Side-chain replacements in a minibinder designed against HigA

Target, the Corynebacterium addiction module antidote protein HigA: MPAADHPVPRHPGRILLEDYLIPMRLSQYDAAKRLYAPESTVNGMVAGTEKLTWSLAKRMSAVFGKTPKFWMESQRAWDKWQLEQSGDLPAV

Starting binder, 90 residues: SDDSDPLYRYLKKIYRYLKRFFPGDRRARRVRRYLKRVLRRARRSGRPITESDADSVLDFLDENIPGFDDILASSDFQSVPDEDDDDDLD

The predicted pose of the binder on its target:
Amino acid sequence: MPAADHPVPRHPGRILLEDYLIPMRLSQYDAAKRLYAPESTVNGMVAGTEKLTWSLAKRMSAVFGKTPKFWMESQRAWDKWQLEQSGDLPAV
Amino acid sequence: SDDSDPLYRYLKKIYRYLKRFFPGDRRARRVRRYLKRVLRRARRSGRPITESDADSVLDFLDENIPGFDDILASSDFQSVPDEDDDDDLD
């Protein structure tokens, strides 16, 4: 795998789940309440199907930490990786 | 519209924070006037505020109050009740 030495980026919703919600023992419903977001938005973020907006990135930063830029760059890295992997991913 | 629209509640909380903690600040008043228009339009239309709408609002906040994201994480902001009624919005 050329460039395989780079870590596979995580969707910002996966970062949210793995690094924050699970260690903090927060449900996606609890996260949605703190983020002033519909639960479906958080569910989609965690599933990797919801695209992060600047508004949501700012709220994630305020509630969980990091910067809004950190969260948005995670989305950009994920989007770039997915484009580079076209043909490698199952159709879904 | 306010109880079933999480982004409406979020923007209303920002409005109340600015009114409570920066009542005489000119930039905060400009932001509050803008927020008031957005919140009134959403209430009049009955349509929920979208993430795209909120993007535009928060861009305006950042342009007028640099460092506002730090304020959103502050304990002072967290202390503002979500459900406080504000006659200025009526």

The site on HigA comprises helical residues Trp54, Ser55, Lys58, Arg59, Ala62 and Pro68, and loop residues Tyr36, Ala37, Pro38, Glu50 and Thr53. Binder helix 1 faces the target's Tyr36, helix 3 runs past its Trp54 and Ser55, and helix 4 reaches its Lys58 and Ala62. All structures and effects on binding are computed estimates, not measurements. Every replacement is in the binder, and each mutant is made from and compared with the current lead, initially the starting design.

Asp55→Leu/Asp69→Gly/Asp82→Asn removes three carboxylates. Binder Asp55 hydrogen-bonds to the backbone of target Trp54 and Ser55, Asp69 rests against target Lys58, and Asp82 hydrogen-bonds to target Tyr36. The combination is expected to weaken the complex greatly, and no reliable binding arrangement emerges. Leucine's inability to accept the backbone hydrogen bonds is a plausible cause, although the three effects cannot be separated.

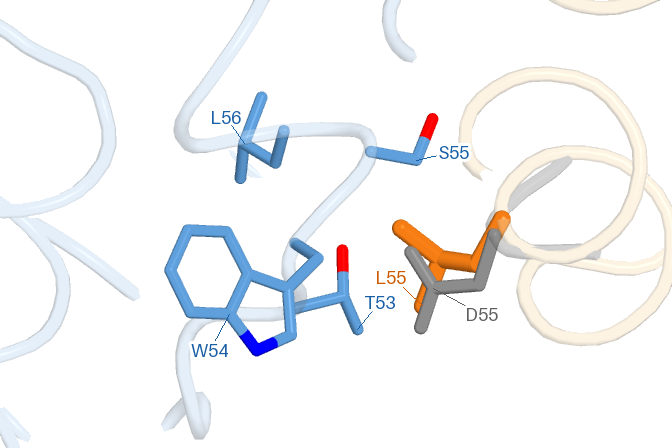
Asp55→Leu overlaid on the earlier pose near target Thr53, Trp54, Ser55 and Leu56, with the old side chain gray, the new one orange and target residues blue. Throughout, dashed lines are the polar contacts of just the one model drawn; only those that persist from model to model count as bonds in the text.

Asp82→Glu lengthens the loop residue that packs against and hydrogen-bonds to target Tyr36. Versus the current lead, this mutant is predicted to be an equally good binder and is not retained. Glu82 makes both contacts, suggesting that the loop accommodates an extra methylene.

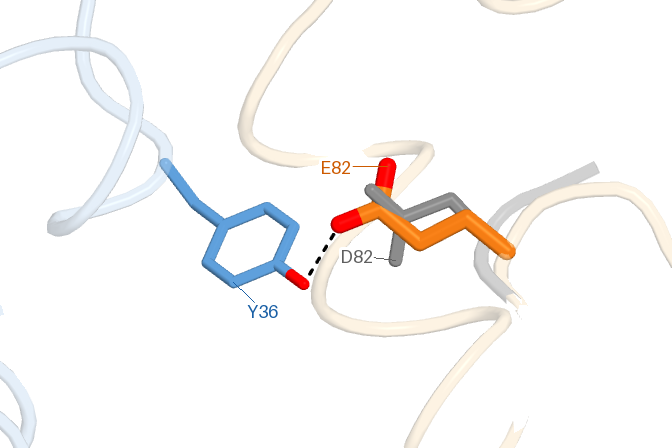
Asp82→Glu beside target Tyr36.

Tyr10→Leu changes a helix 1 residue lying against target Tyr36 and Arg59. The computed outcome is negative for binding. Leu10 touches the same partners, but probably less effectively, since a flat aromatic ring can stack against both a tyrosine and a guanidinium group.

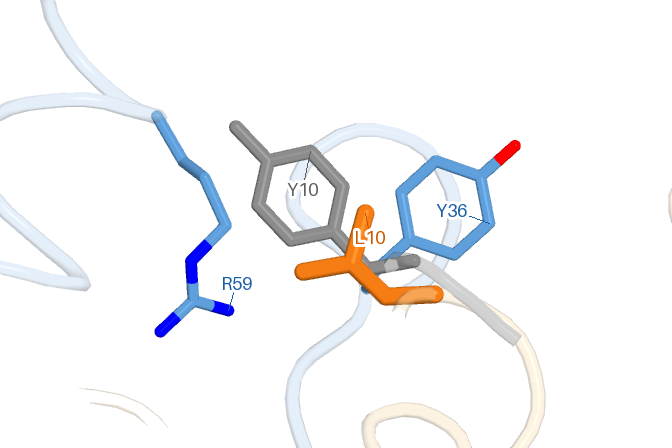
Tyr10→Leu with target Tyr36 and Arg59.

Consider Arg9→Ile/Lys13→Arg/Ala54→Val. Binder Arg9 and Lys13 lean on target Tyr36, while Ala54 grazes target Ser55. Predicted affinity is lowered. Yet Ile9 and Arg13 still pack against target Tyr36, Arg13 adds a hydrogen bond to it, and target Ser55 gains packing from Val54 and a hydrogen bond from binder Asp55. The contacts do not explain the loss, though two β-branched residues may suit the helices poorly.

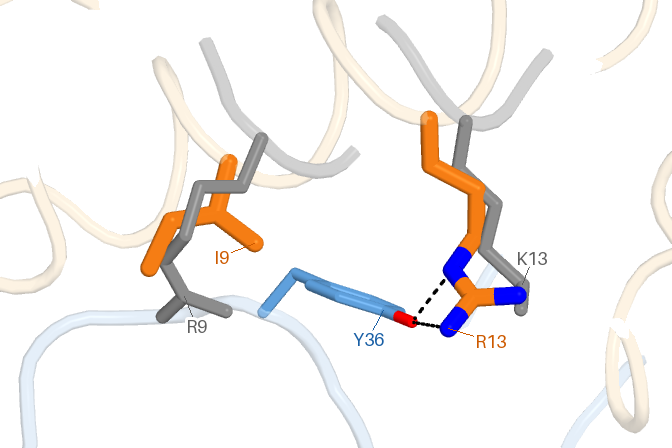
Arg9→Ile and Lys13→Arg around target Tyr36.

Tyr10→Gln/Asp55→Ser/Leu58→Trp/Ala73→Val alters the ring beside target Tyr36 and Arg59, the aspartate bonded to the target backbone, the leucine on target Ser55 and Lys58, and the alanine on target Ala62. In the model, this mutant seems to bind far less strongly than the current lead, and its placement is uncertain. Lost stacking, lost hydrogen bonds and added bulk could each contribute.

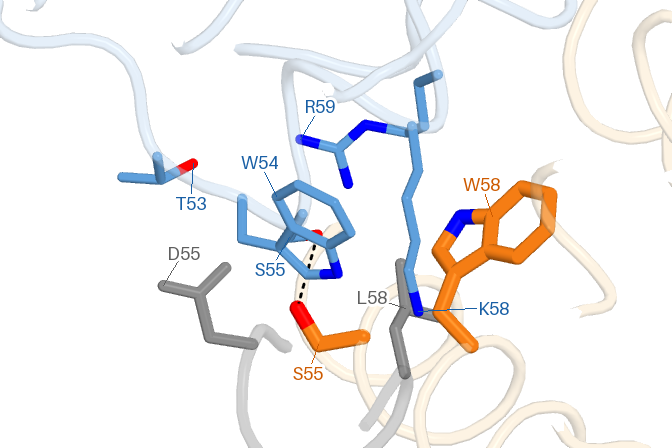
Leu58→Trp and Asp55→Ser near target Thr53, Trp54, Ser55, Lys58 and Arg59.

Pro23→Gly/Leu58→Phe/Asp82→Glu combines changes at a loop proline with no persistent target contact, the leucine on target Ser55 and Lys58, and the aspartate bonded to target Tyr36. According to the model, binding increases greatly, and this mutant becomes the current lead. Phe58 and Glu82 keep their predecessors' partners, and Gly23 stays off the interface. Since Asp82→Glu alone is neutral, the gain probably involves better packing by Phe58, a more relaxed loop at Gly23, or both.

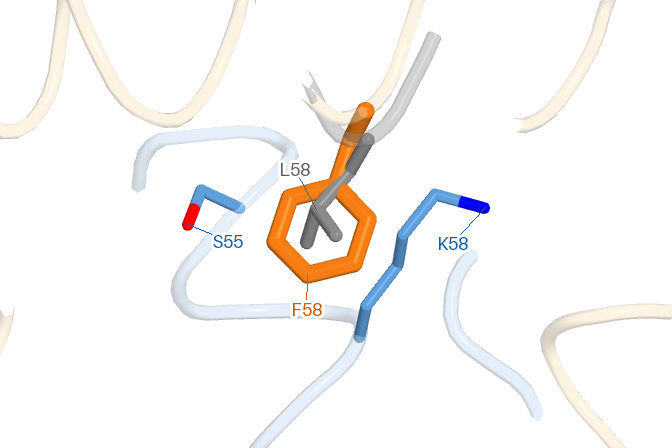
Leu58→Phe against target Ser55 and Lys58.

Pro6→Gln/Arg9→Gln/Tyr10→Trp remodels helix 1. Binder Pro6 sits on target Tyr36, Ala37 and Pro38, Arg9 touches target Tyr36 near the like-charged target Lys33, and Tyr10 meets target Tyr36 and Arg59. The set is expected to weaken the complex severely, leaving no dependable pose. Any relief of charge repulsion may be outweighed by losing the compact proline or enlarging the aromatic ring.

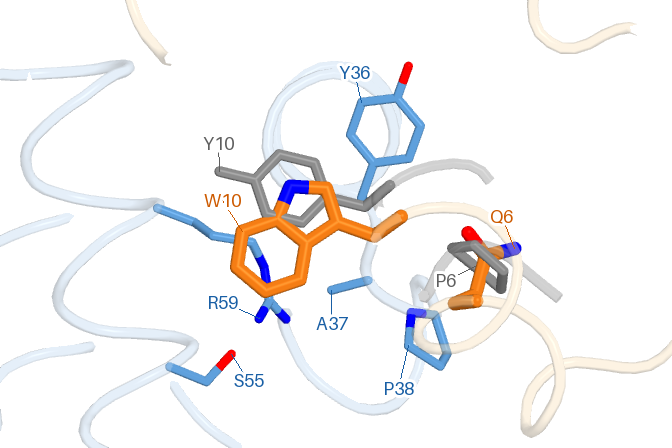
Pro6→Gln and Tyr10→Trp near target Tyr36, Ala37, Pro38, Ser55 and Arg59.

Tyr10→Trp alone changes only the ring against target Tyr36 and Arg59. Versus the current lead, it is predicted to be much the weaker binder. Trp10 retains both partners, and binder Asp69 picks up packing against target Lys58, so no missing contact explains the drop. Together with the leucine result, this suggests a space suited to tyrosine's particular size and shape.

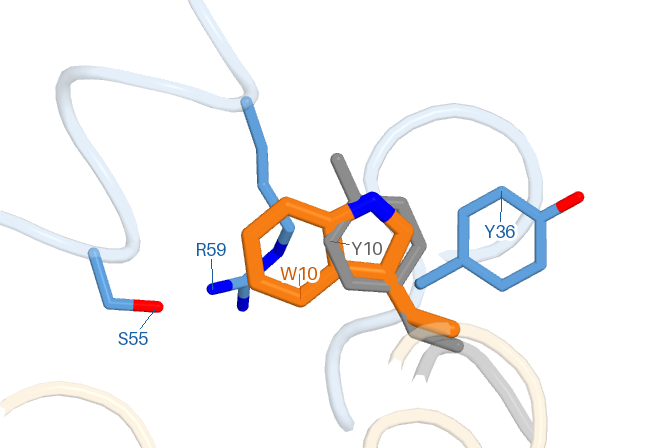
Tyr10→Trp with target Tyr36, Ser55 and Arg59.

Asp59→Arg reverses the charge of a helix 3 residue that only brushes target Trp54. The computed outcome is positive for binding, and the mutant becomes the current lead. Arg59 of the binder makes no lasting target contact, so direct interactions do not account for the gain.

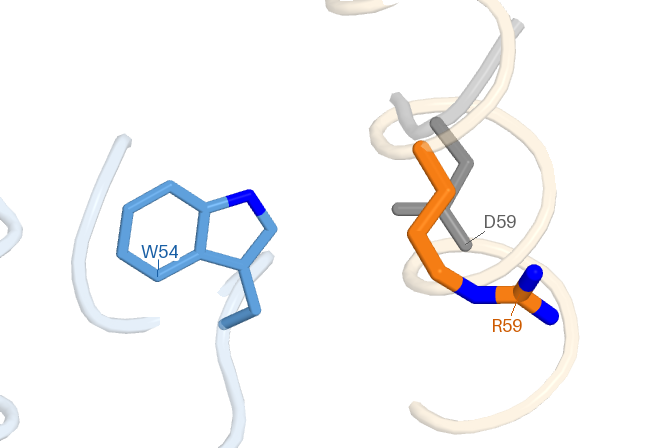
Asp59→Arg near target Trp54.

Consider Phe21→Asn/Gly23→Pro/Phe58→Leu/Arg59→Asp, which restores three starting residues and makes position 21 polar. Of the outgoing residues, only Phe58 consistently touches the target, at Ser55 and Lys58. Predicted affinity is sharply lowered. Leu58 keeps those partners, and the others remain off the interface. Undoing earlier gains probably contributes, and losing Phe21 may also disturb the binder's fold.

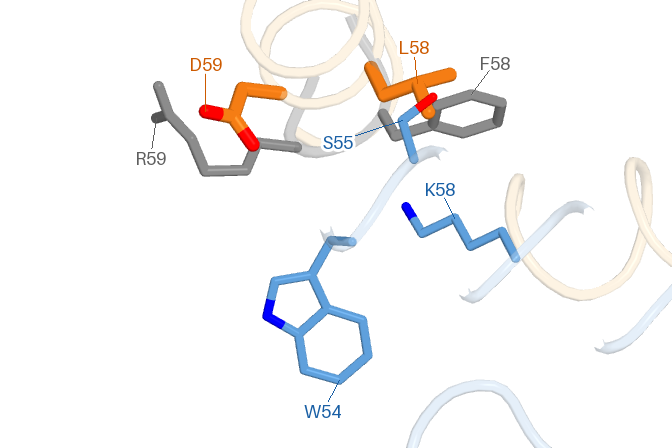
Phe58→Leu and Arg59→Asp near target Trp54, Ser55 and Lys58.

Ser45→Thr adds a methyl group in helix 2, at a residue without regular target contact. In the model, it seems to bind about as strongly as the current lead, which stays in place. Thr45 is likewise clear of the target, as fits a neutral change.

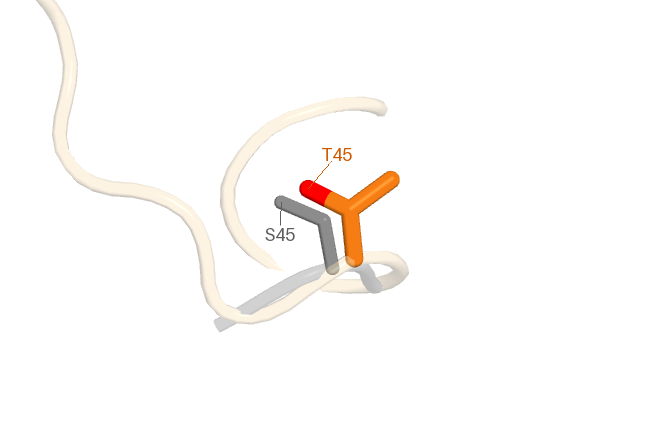
Ser45→Thr, with no target residue near enough to be drawn.

Leu7→Asp/Ala54→Gly/Phe58→Asp/Glu82→Ala affects both sides of the interface. Binder Leu7 skims target Tyr36, Ser55 and Arg59, Ala54 skims target Ser55, Phe58 covers target Ser55 and Lys58, and Glu82 bonds to target Tyr36. According to the model, binding decreases. The binder adopts a different pose, with Asp7 hydrogen-bonded to the backbone of target Trp54 and Ser55, and Asp58 forming a salt bridge with target Lys58 and touching target Pro68. Gly54 grazes target Trp54, and Ala82 loses contact. The new polar interactions apparently do not repay the loss of the original fit.

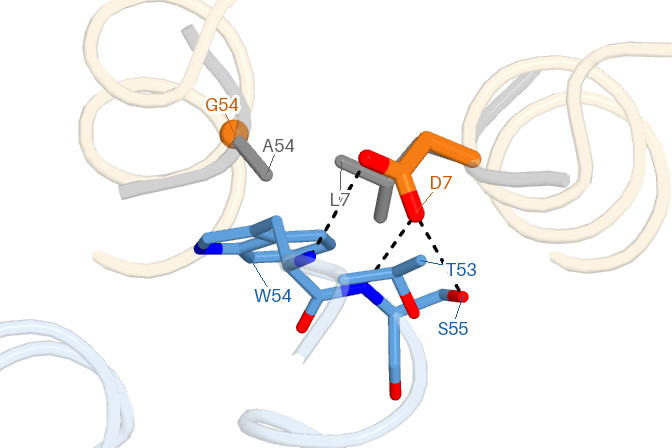
Leu7→Asp and Ala54→Gly near target Thr53, Trp54 and Ser55, with the old binder overlaid on the new pose.

Phe22→Met/Lys36→Arg/Glu51→Asp/Phe58→Ala changes two residues off the interface and two within it. Binder Glu51 hydrogen-bonds to target Thr53 and forms a salt bridge with target Arg59, while Phe58 lies on target Ser55 and Lys58. The combination is expected to strengthen the complex and becomes the current lead. Asp51 still touches target Thr53 but loses both polar interactions and approaches the like-charged target Glu50. Ala58 keeps its partners, binder Arg59 now packs against target Trp54, and Met22 and Arg36 remain off the interface. Shorter side chains might let helix 3 settle closer, but the contacts offer no clear explanation, and no single replacement can be credited.

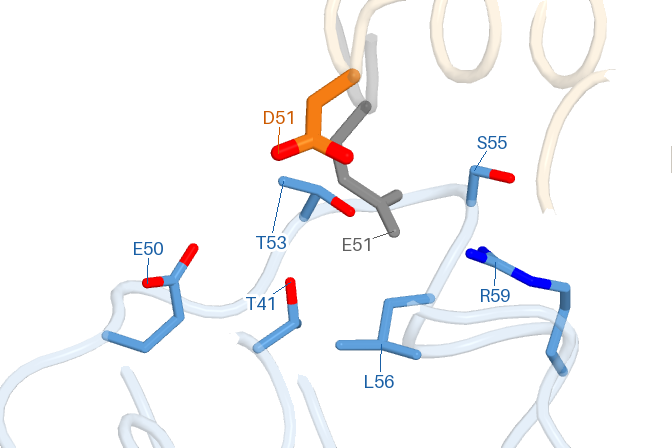
Glu51→Asp among target Thr41, Glu50, Thr53, Ser55, Leu56 and Arg59.

Ala58→Glu places a carboxylate at the residue touching target Ser55 and Lys58. Versus the current lead, this mutant is predicted to be much the weaker binder. Glu58 forms a salt bridge with target Lys58, but contact with target Ser55 is lost and the pose changes, as in the mutant carrying Asp58. A charge here is probably hard to bury in the original arrangement, which accepts leucine, phenylalanine and alanine.

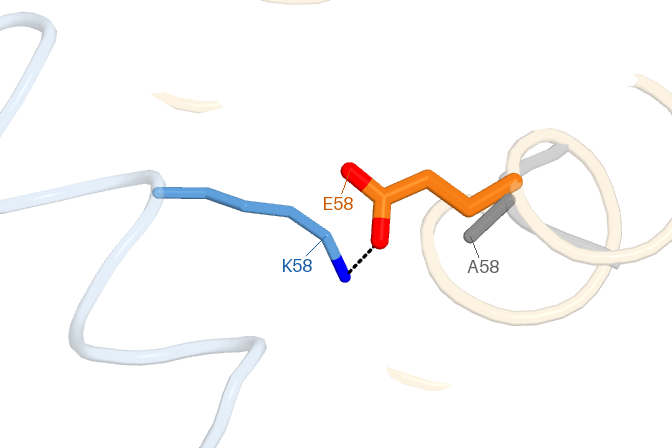
Ala58→Glu beside target Lys58, with the old binder overlaid on the new pose.

Arg9→Asp/Arg59→Ile/Glu82→Ser replaces the binder's Arg9 on target Tyr36, its Arg59 on target Trp54, and the glutamate hydrogen-bonded to target Tyr36. The computed outcome is flat for binding, and the lead is unchanged. Asp9 still packs against target Tyr36, joined by binder Lys13, whereas Ile59 and Ser82 make only glancing contact. These positions appear permissive, though opposing effects could cancel.

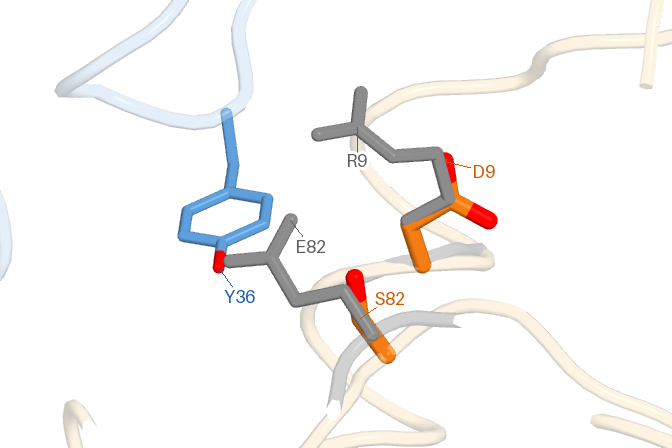
Arg9→Asp and Glu82→Ser around target Tyr36.

Consider Arg59→Asp alone, at the binder residue packed against target Trp54. Predicted affinity is neither appreciably raised nor lowered, and the lead keeps arginine. Asp59 only grazes the target's tryptophan. That packing thus seems dispensable, and the earlier advantage of arginine probably depends on the surrounding sequence.

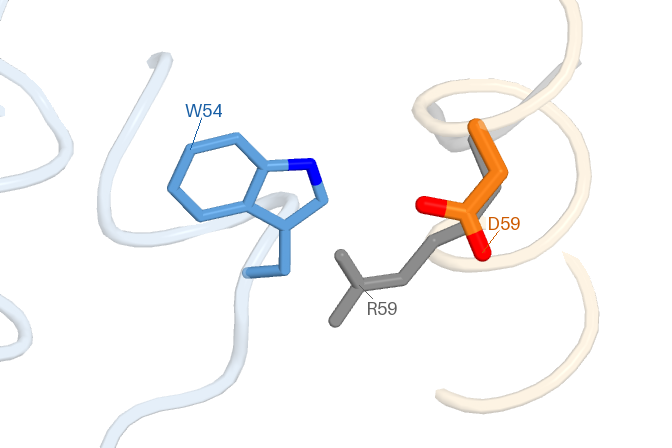
Arg59→Asp near target Trp54.

Tyr10→Asp/Asp51→Leu/Ala58→Gln/Ala73→Phe changes the residues touching, respectively, target Tyr36 and Arg59, target Thr53, target Ser55 and Lys58, and target Ala62. In the model, this mutant seems to bind far less strongly than the current lead, with no well-defined position on the target. Loss of Tyr10 is a likely contributor given the single replacements there, and polarity at 58 or bulk at 73 may add to it.

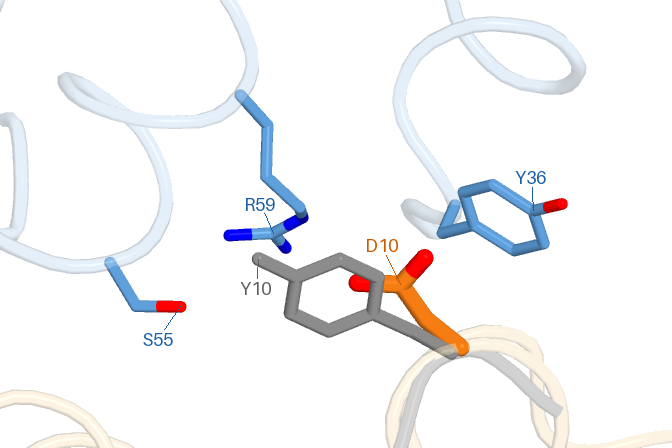
Tyr10→Asp overlaid on the earlier pose near target Tyr36, Ser55 and Arg59.

The best design overall carries Phe22→Met/Pro23→Gly/Lys36→Arg/Glu51→Asp/Leu58→Ala/Asp59→Arg/Asp82→Glu. It has a confidently modelled interface and is predicted to bind far better than the starting design.

Final binder: SDDSDPLYRYLKKIYRYLKRFMGGDRRARRVRRYLRRVLRRARRSGRPITDSDADSVARFLDENIPGFDDILASSDFQSVPEEDDDDDLD

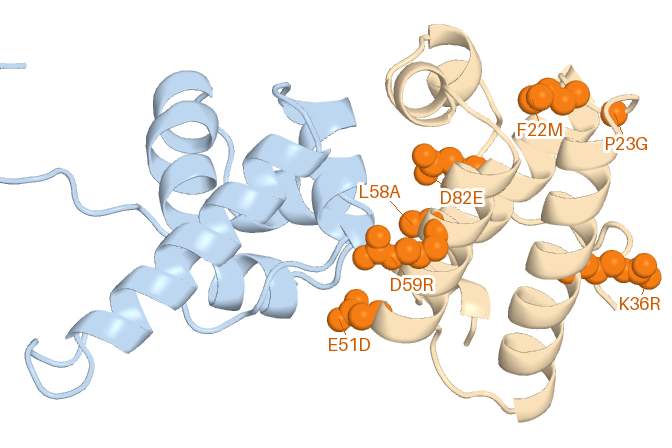
The whole final complex, with the target pale blue, the binder pale orange and side chains that differ from the start as orange spheres.

The predictions favor, most clearly, tyrosine at binder position 10 against target Tyr36 and Arg59, where both leucine and tryptophan fare worse. They also favor a nonpolar residue at binder position 58 against target Ser55 and Lys58, and alanine is large enough. The best design keeps Asp55 bonded to the backbone of target Trp54 and Ser55, Pro6 on the target's Tyr36–Pro38 loop, and a small Ala73 against target Ala62. Every mutant altering one of these three loses a reliable pose, although none is changed alone. Target Lys58 is paired with binder Asp62 and Asp69, whose individual contributions are untested, and binder positions 9, 59 and 82 appear more tolerant. The predictions argue against resizing Tyr10, placing an acid at binder position 58 despite the available salt bridge, and treating additional contacts as proof of a better fit.